The site on this ABM domain-containing protein posed a mixed chemical problem. Spread over helices, strands and a loop, it set leucine, phenylalanine, methionine and proline among long, positively charged lysines and arginines. A binder, here a nanobody (VHH), had to cover nonpolar surface while leaving those charges either paired or in water.

Target sequence: MSSDAIYNIVKLVPKPGKYDEVVEAFAALAKHIETHEPKTQIYFAIRPEGTDELIIVEKYTDAANLKEHALTQEFKNFSRRLAPCLAQPPEMKRSKFLTGFDGRSKI

Starting nanobody: QLQLVESGGGLVQAGGSLRLSCTASGSTIKMGWFRQGPGKEREFVAVIEWSDGDTYYVDSVKGRFTISRDNAKNTLYLQMNSLKSEDTAVYYCAALALDDEGLQWYWGKGTRVTVSS

In silico complex, binder last:
Amino acid sequence: MSSDAIYNIVKLVPKPGKYDEVVEAFAALAKHIETHEPKTQIYFAIRPEGTDELIIVEKYTDAANLKEHALTQEFKNFSRRLAPCLAQPPEMKRSKFLTGFDGRSKI
Amino acid sequence: QLQLVESGGGLVQAGGSLRLSCTASGSTIKMGWFRQGPGKEREFVAVIEWSDGDTYYVDSVKGRFTISRDNAKNTLYLQMNSLKSEDTAVYYCAALALDDEGLQWYWGKGTRVTVSS
Repeated sequence: MSSDAIYNIVKLVPKPGKYDEVVEAFAALAKHIETHEPKTQIYFAIRPEGTDELIIVEKYTDAANLKEHALTQEFKNFSRRLAPCLAQPPEMKRSKFLTGFDGRSKI
Repeated sequence: QLQLVESGGGLVQAGGSLRLSCTASGSTIKMGWFRQGPGKEREFVAVIEWSDGDTYYVDSVKGRFTISRDNAKNTLYLQMNSLKSEDTAVYYCAALALDDEGLQWYWGKGTRVTVSS
């Protein structure tokens, strides 16, 4: 199937007292993407246990999908809301699928 | 590969001013400044959206620092006024840019700002 798919791993580290605001900002963006950016196949955040960090896992159909996403007003709005809430710059690891599976028809 | 070259750091007394510059070798989506103080994590300072010039700042510098751009020179500026000792840090230029494989953040090597009391 698509060897052009782009995976992206993002780590966000909120400032003390800003964790809930970062989660809320991400949730608003993710809802928009789910509704309006159907080429984006994976877009969720998880919390490593014992931390106040977010790990975001993203999958785009291809580089063009990622480019379109990055230019949206909604991503710009998210970035503006997020930047003063972070204790450090976002860590971004652009990735390609290596092996395994990332979806099932049902549980 | 996008190249970012900072300049303008130095030693200044509290209450003084400095202007940082950063020139990018290509097009960017947004550019900004981050800083890392002694023994601290790197933190956000200010960002400008390249297309429309919209800006935003960390609260601790609001009213004292001004981020701006010169599109013709592909250059980002940070005007720092009313400097305080807590502003002492290495200041890094950062840019979000598109390349053949998508979006990436690029970082300069940093320029040191020391504010003496």

All structures and effects on binding described here were computed, not measured. Numbering runs sequentially along each chain and follows no antibody scheme. Each candidate was made from, and compared with, the best design so far, called the reference.

## Candidate 1: I29F and E101D

In the starting nanobody, I29 lay against target L71, and E101 shared a backbone hydrogen bond with target R94. Against the reference, the double replacement was predicted to bind far more weakly. It could not be placed reliably on the target, and the effects of the bulkier ring and the shorter acid could not be separated.

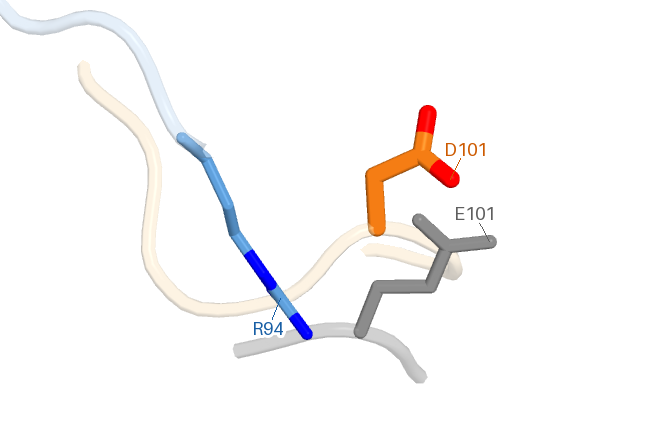
E101D beside target R94, with the variant laid onto the earlier pose (old side chain gray, new one orange, target residues blue). Throughout, dashed lines are the polar contacts of just the one model drawn; only those that persist from model to model count as bonds in the text.

## Candidate 2: Y56F

Binder Y56 rested on target S79, R80 and A83. The Y56F variant was assessed, and its modelled binding was weaker than that of the reference. No dependable pose emerged. Since phenylalanine lacks only the hydroxyl, that group may have suited this partly polar stretch of helix.

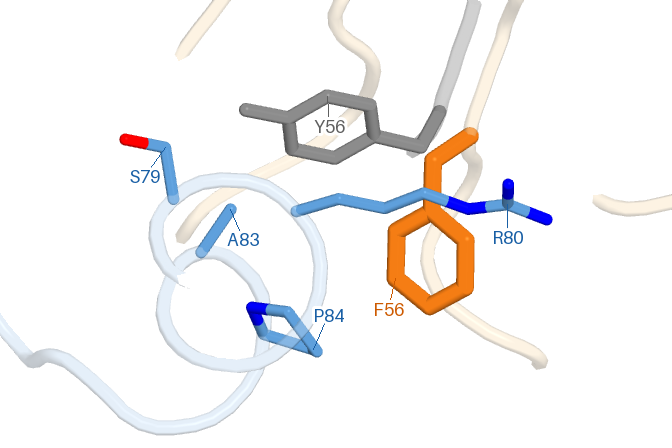
Y56F with target S79, R80, A83 and P84.

## Candidate 3: E49D

Binder E49 lay alongside target K76. E49D was flagged as probably looser than the reference in the prediction. Its contacts were uncertain, but aspartate keeps the charge with one methylene less, so reach may have mattered.

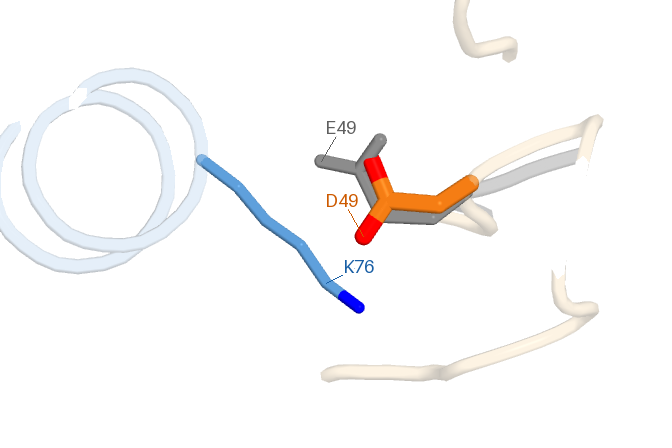
E49D next to target K76.

## Candidate 4: K30T

Binder K30 formed a hydrogen bond with target S79. Compared with the reference, K30T had weaker predicted binding. The complex was poorly defined. Threonine can also form hydrogen bonds, but it was probably too short to stand in for lysine.

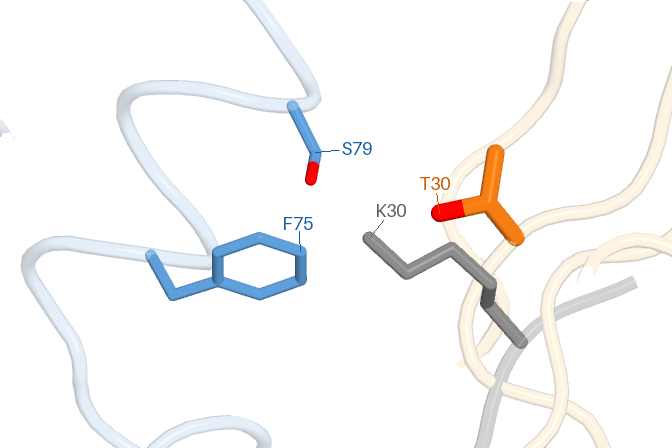
K30T with target F75 and S79.

## Candidate 5: Y56L

This replacement put leucine where the binder's tyrosine had covered target S79, R80 and A83. Its computed binding fell below that of the reference, with no trustworthy pose. Both leucine and phenylalanine had now fallen short, suggesting that nonpolar bulk alone was insufficient here.

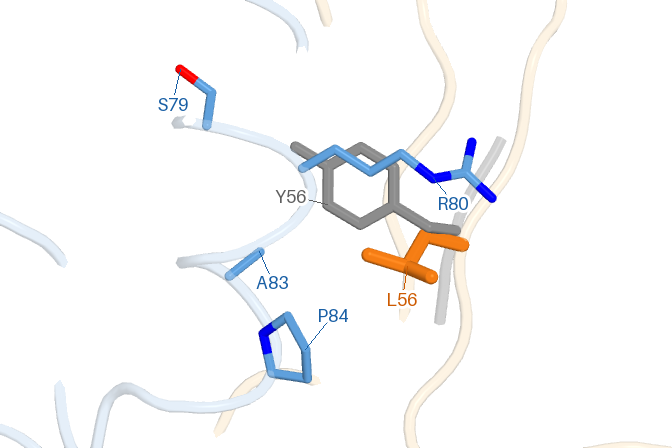
Y56L with target S79, R80, A83 and P84.

## Candidate 6: D52E and E101D

Binder D52 made a salt bridge with target K76, while E101 had its backbone hydrogen bond to target R94. The prediction marked the pair as probably much looser than the reference. The new contacts could not be established. Both charges were conserved, which pointed to side-chain length at one or both positions.

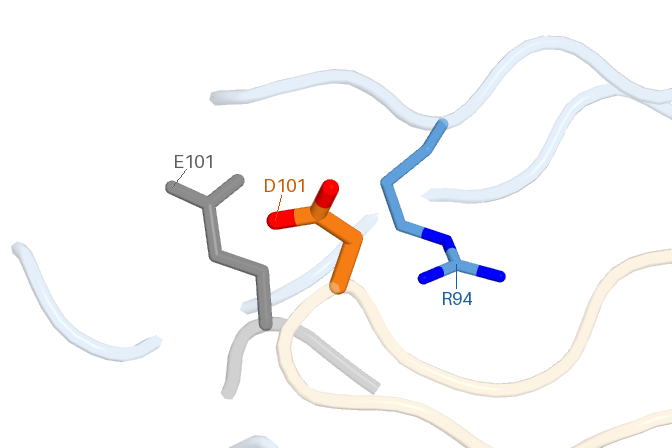
E101D, one of the two replacements, near target R94.

## Candidate 7: E49D and E101D

Two binder glutamates were shortened, E49 beside target K76 and E101 beside target R94. Predicted binding was weaker than the reference's, and the pose was uncertain. The loss resembled that of E49D alone, so E101D by itself seemed unlikely to explain the large losses in candidates 1 and 6.

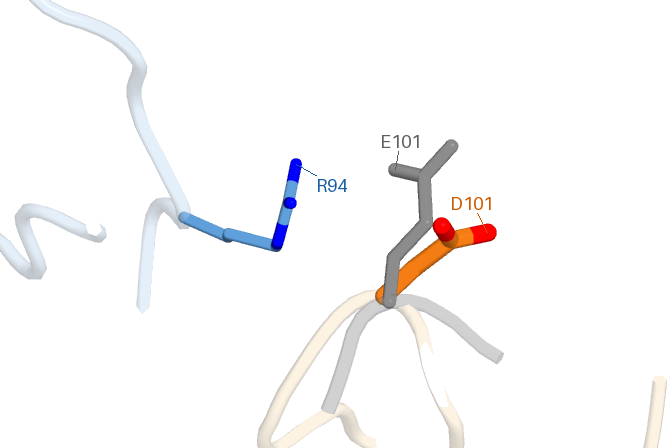
The E101D replacement and target R94.

## Candidate 8: I29Y and K30E

Binder I29 touched target L71, and its neighbor K30 hydrogen-bonded to target S79. With both replaced, modelled binding was weaker than that of the reference. No reliable placement was found. The larger ring, the loss of lysine's hydrogen-bond donor, or both could have been responsible.

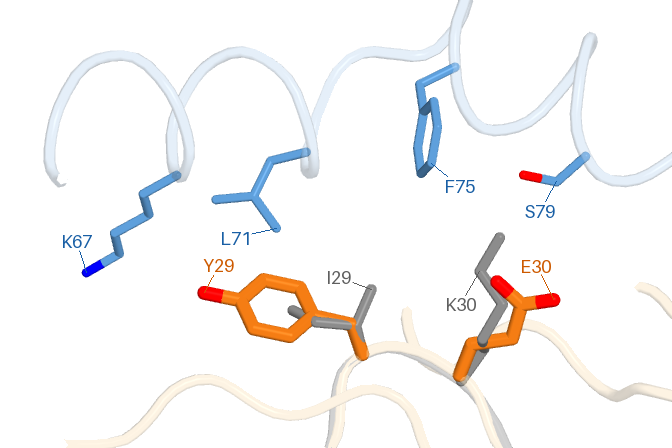
I29Y and K30E laid onto the earlier pose, with target K67, L71, F75 and S79.

## Candidate 9: L98W and L103M

Binder L98 leaned on target K67, and binder L103 on target L66 and A70. The pair was flagged as probably looser than the reference in the model, which gave no firm pose. Tryptophan might have crowded the helix, though this candidate alone could not assign the loss.

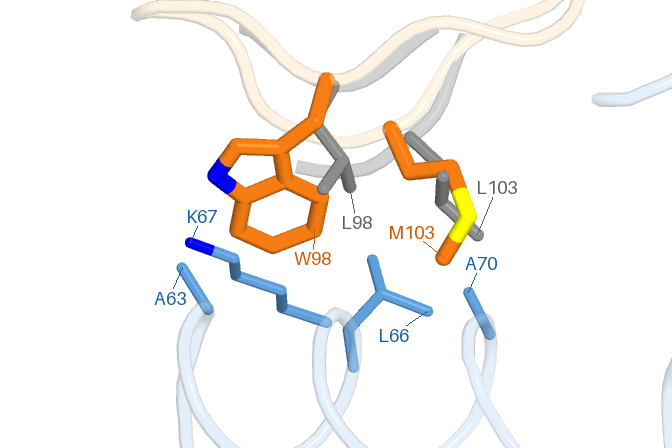
L98W and L103M laid onto the earlier pose, with target A63, L66, K67 and A70.

## Candidate 10: L103M

Here only binder L103, in contact with target L66 and A70, was replaced. Against the reference, L103M was predicted to bind far more strongly, and it became the new reference.

M103 kept the contact with L66 but not A70, and binder T55 gained a backbone hydrogen bond to target R80. Unbranched, flexible methionine may have let the whole nanobody settle better. The result also implicated L98W in the preceding loss.

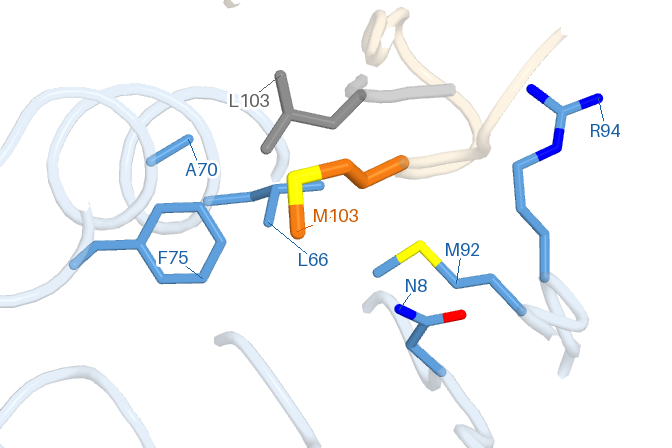
L103M among target N8, L66, A70, F75, M92 and R94.

## Candidate 11: E101Y

In the new reference, binder E101 lay against target R94. The E101Y variant's computed binding was stronger than the reference's, and the replacement was carried forward.

Y101 touched both R94 and K96 of the target, while binder M103 picked up target F75. An aromatic ring can lie along arginine and lysine side chains, which plausibly outweighed giving up a negative charge.

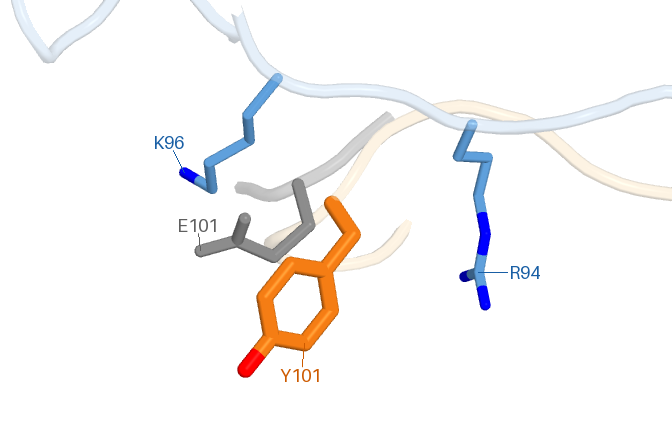
E101Y with target R94 and K96.

## Candidate 12: M103E and Q104E

Binder M103 contacted target L66 and F75, while Q104 lay against target R94 and hydrogen-bonded to it. The prediction flagged the two glutamates as probably far looser than the reference. No credible pose resulted. Burying a charge against leucine and phenylalanine was a likely cost, although Q104E may have contributed.

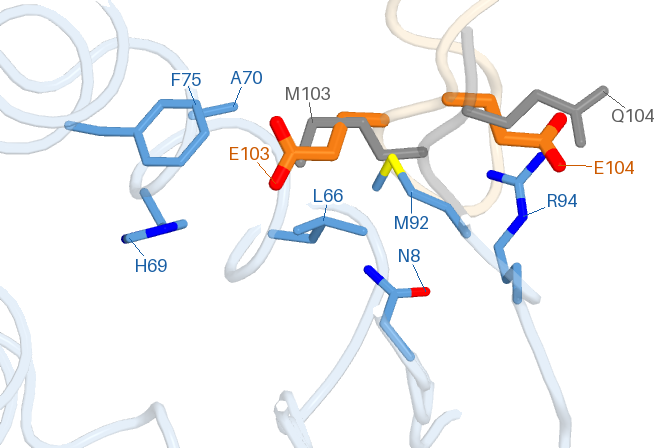
M103E and Q104E with target N8, L66, H69, A70, F75, M92 and R94.

## Candidate 13: S51D and W105L

Binder S51 hydrogen-bonded to target K76, and W105 sat on target M92. Relative to the reference, predicted binding was stronger, and both replacements were kept.

D51 made a salt bridge with K76. L105 only grazed target P89, P90 and M92, and binder M103 now reached M92. The gain could have come from the charge pair, the room freed by removing tryptophan, or both, since neither replacement was tried alone.

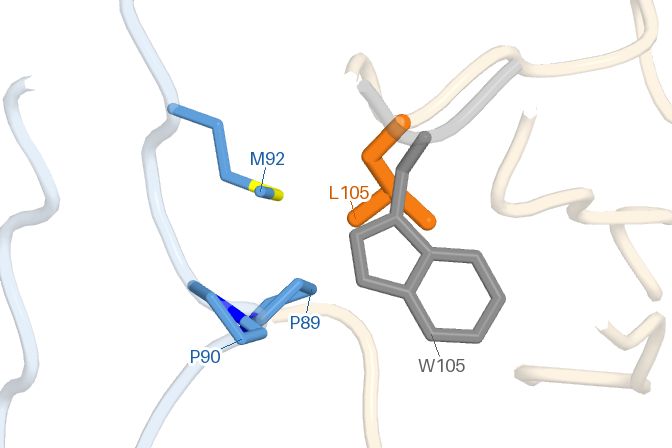
W105L with target P89, P90 and M92.

## Candidate 14: Y56A

Binder Y56 still spanned target S79, R80 and A83. With alanine there, modelled binding was weaker than that of the reference.

A56 touched only R80. Binder E49 gained a salt bridge to that arginine, but I29 lost target A70 and L71, and D52 lost its bridge to target K76. The tyrosine apparently helped to position the neighboring loops as well as covering the helix.

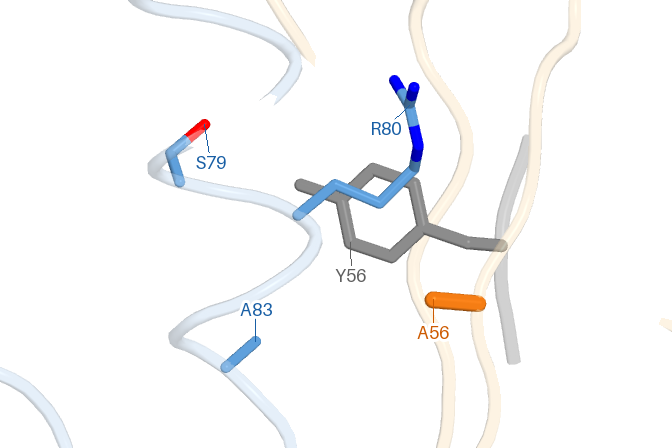
Y56A with target S79, R80 and A83.

## Candidate 15: T55D

Binder T55 met target R80 through a backbone hydrogen bond. T55D was marked as probably indistinguishable from the reference in predicted binding, and was not kept. The bond persisted, although binder Y56 lost touch with target A83. An interaction through the main chain presumably depended little on the side chain.

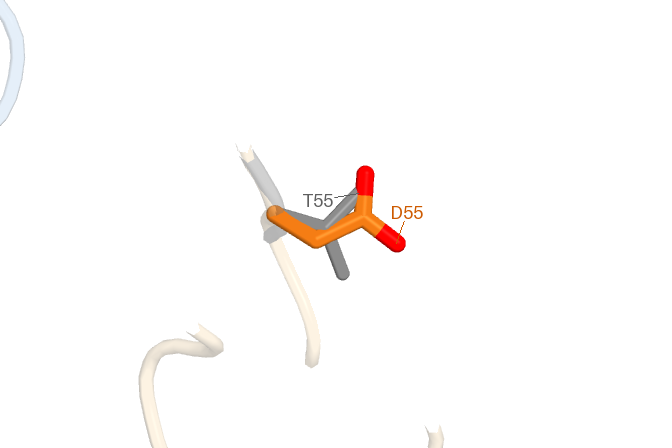
T55D, with no target residue close enough to be drawn.

## Candidate 16: T55A and L98I

Binder T55 held the backbone bond to target R80, and L98 lay on target L66 and K67. The candidate and the reference were equivalent in predicted binding, so the reference stood.

A55 and I98 preserved those contacts, while binder Y56 lost target A83 and Y101 lost target K96. Isoleucine's similarity to leucine in size and polarity probably explained why it was tolerated.

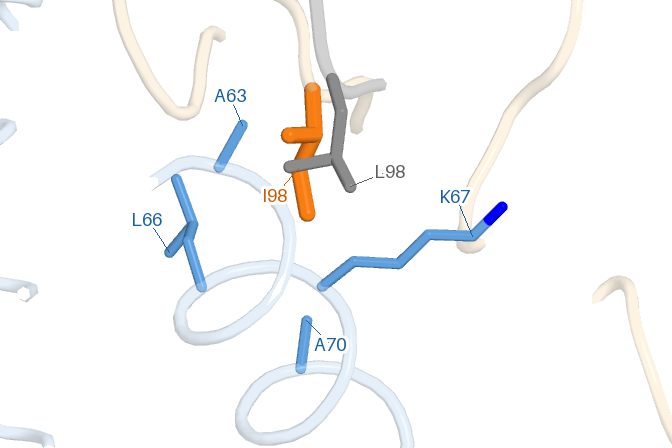
L98I with target A63, L66, K67 and A70.

## Candidate 17: M103D

Binder M103 was nestled against target L66 and M92. The M103D variant's computed binding was far weaker than that of the reference.

D103 merely brushed target M92 and R94. Binder L96 also lost target F75, and Y101 lost target K96. A short, charged side chain probably could neither fill this nonpolar space nor offset the cost of shedding its water.

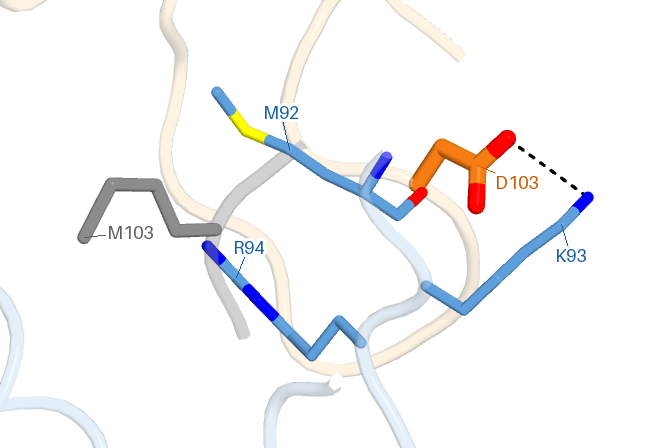
M103D with target M92, K93 and R94, the old binder laid onto the new pose.

## Candidate 18: K30V

Binder K30 still hydrogen-bonded to target S79. K30V was flagged in the prediction as probably much looser than the reference, and its position on the target was unresolved. Valine offers no side-chain hydrogen bond. Together with K30T, this suggested a need for both lysine's length and its amino group.

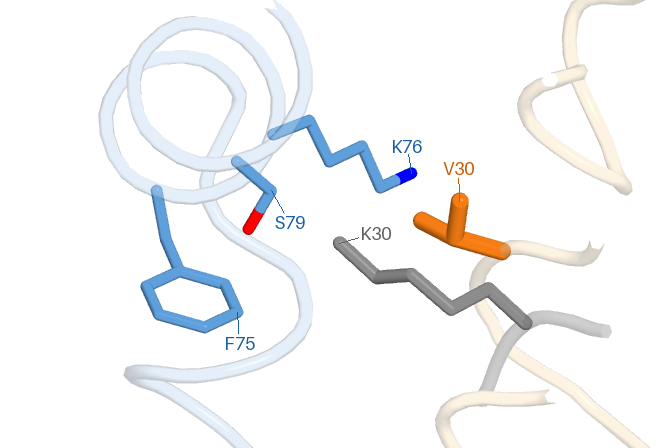
K30V with target F75, K76 and S79.

## The resulting design

The best design overall was candidate 13, carrying S51D, E101Y, L103M and W105L. It was predicted to bind far better than the starting nanobody, with a confidently modelled interface.

Final sequence: QLQLVESGGGLVQAGGSLRLSCTASGSTIKMGWFRQGPGKEREFVAVIEWDDGDTYYVDSVKGRFTISRDNAKNTLYLQMNSLKSEDTAVYYCAALALDDYGMQLYWGKGTRVTVSS

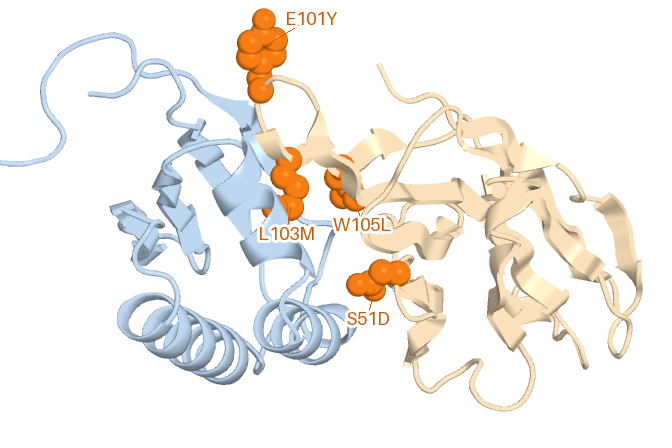
The whole final complex, with the target pale blue, the binder pale orange and side chains that differ from the start as orange spheres.

## What the predictions favored

The clearest preference was for a flexible, nonpolar methionine at binder position 103, against target L66 and M92. Nearby, binder L96 covered target F75 and M92, I29 covered A70 and L71, and leucine or isoleucine at 98 met L66 and K67. Binder F34, R42 and W107 contacted target P89 but were never varied.

Around this nonpolar patch, the favored design paired binder D51 and D52 with target K76, D54 with R80, and D99 with R94. The predictions preferred lysine at binder position 30 for its bond to target S79, tyrosine at 56 along the helix, and tyrosine over glutamate at 101 near target K96. Position 55 tolerated other small residues, and 105 did not need tryptophan, at least alongside D51.

The predictions argued against an acid at binder position 103, tryptophan at 98, shorter side chains at 30 or 49, and removing the hydroxyl or ring of Y56. Aromatics at 29, D52E and E101D were also suspect, although they appeared only in combination with other replacements.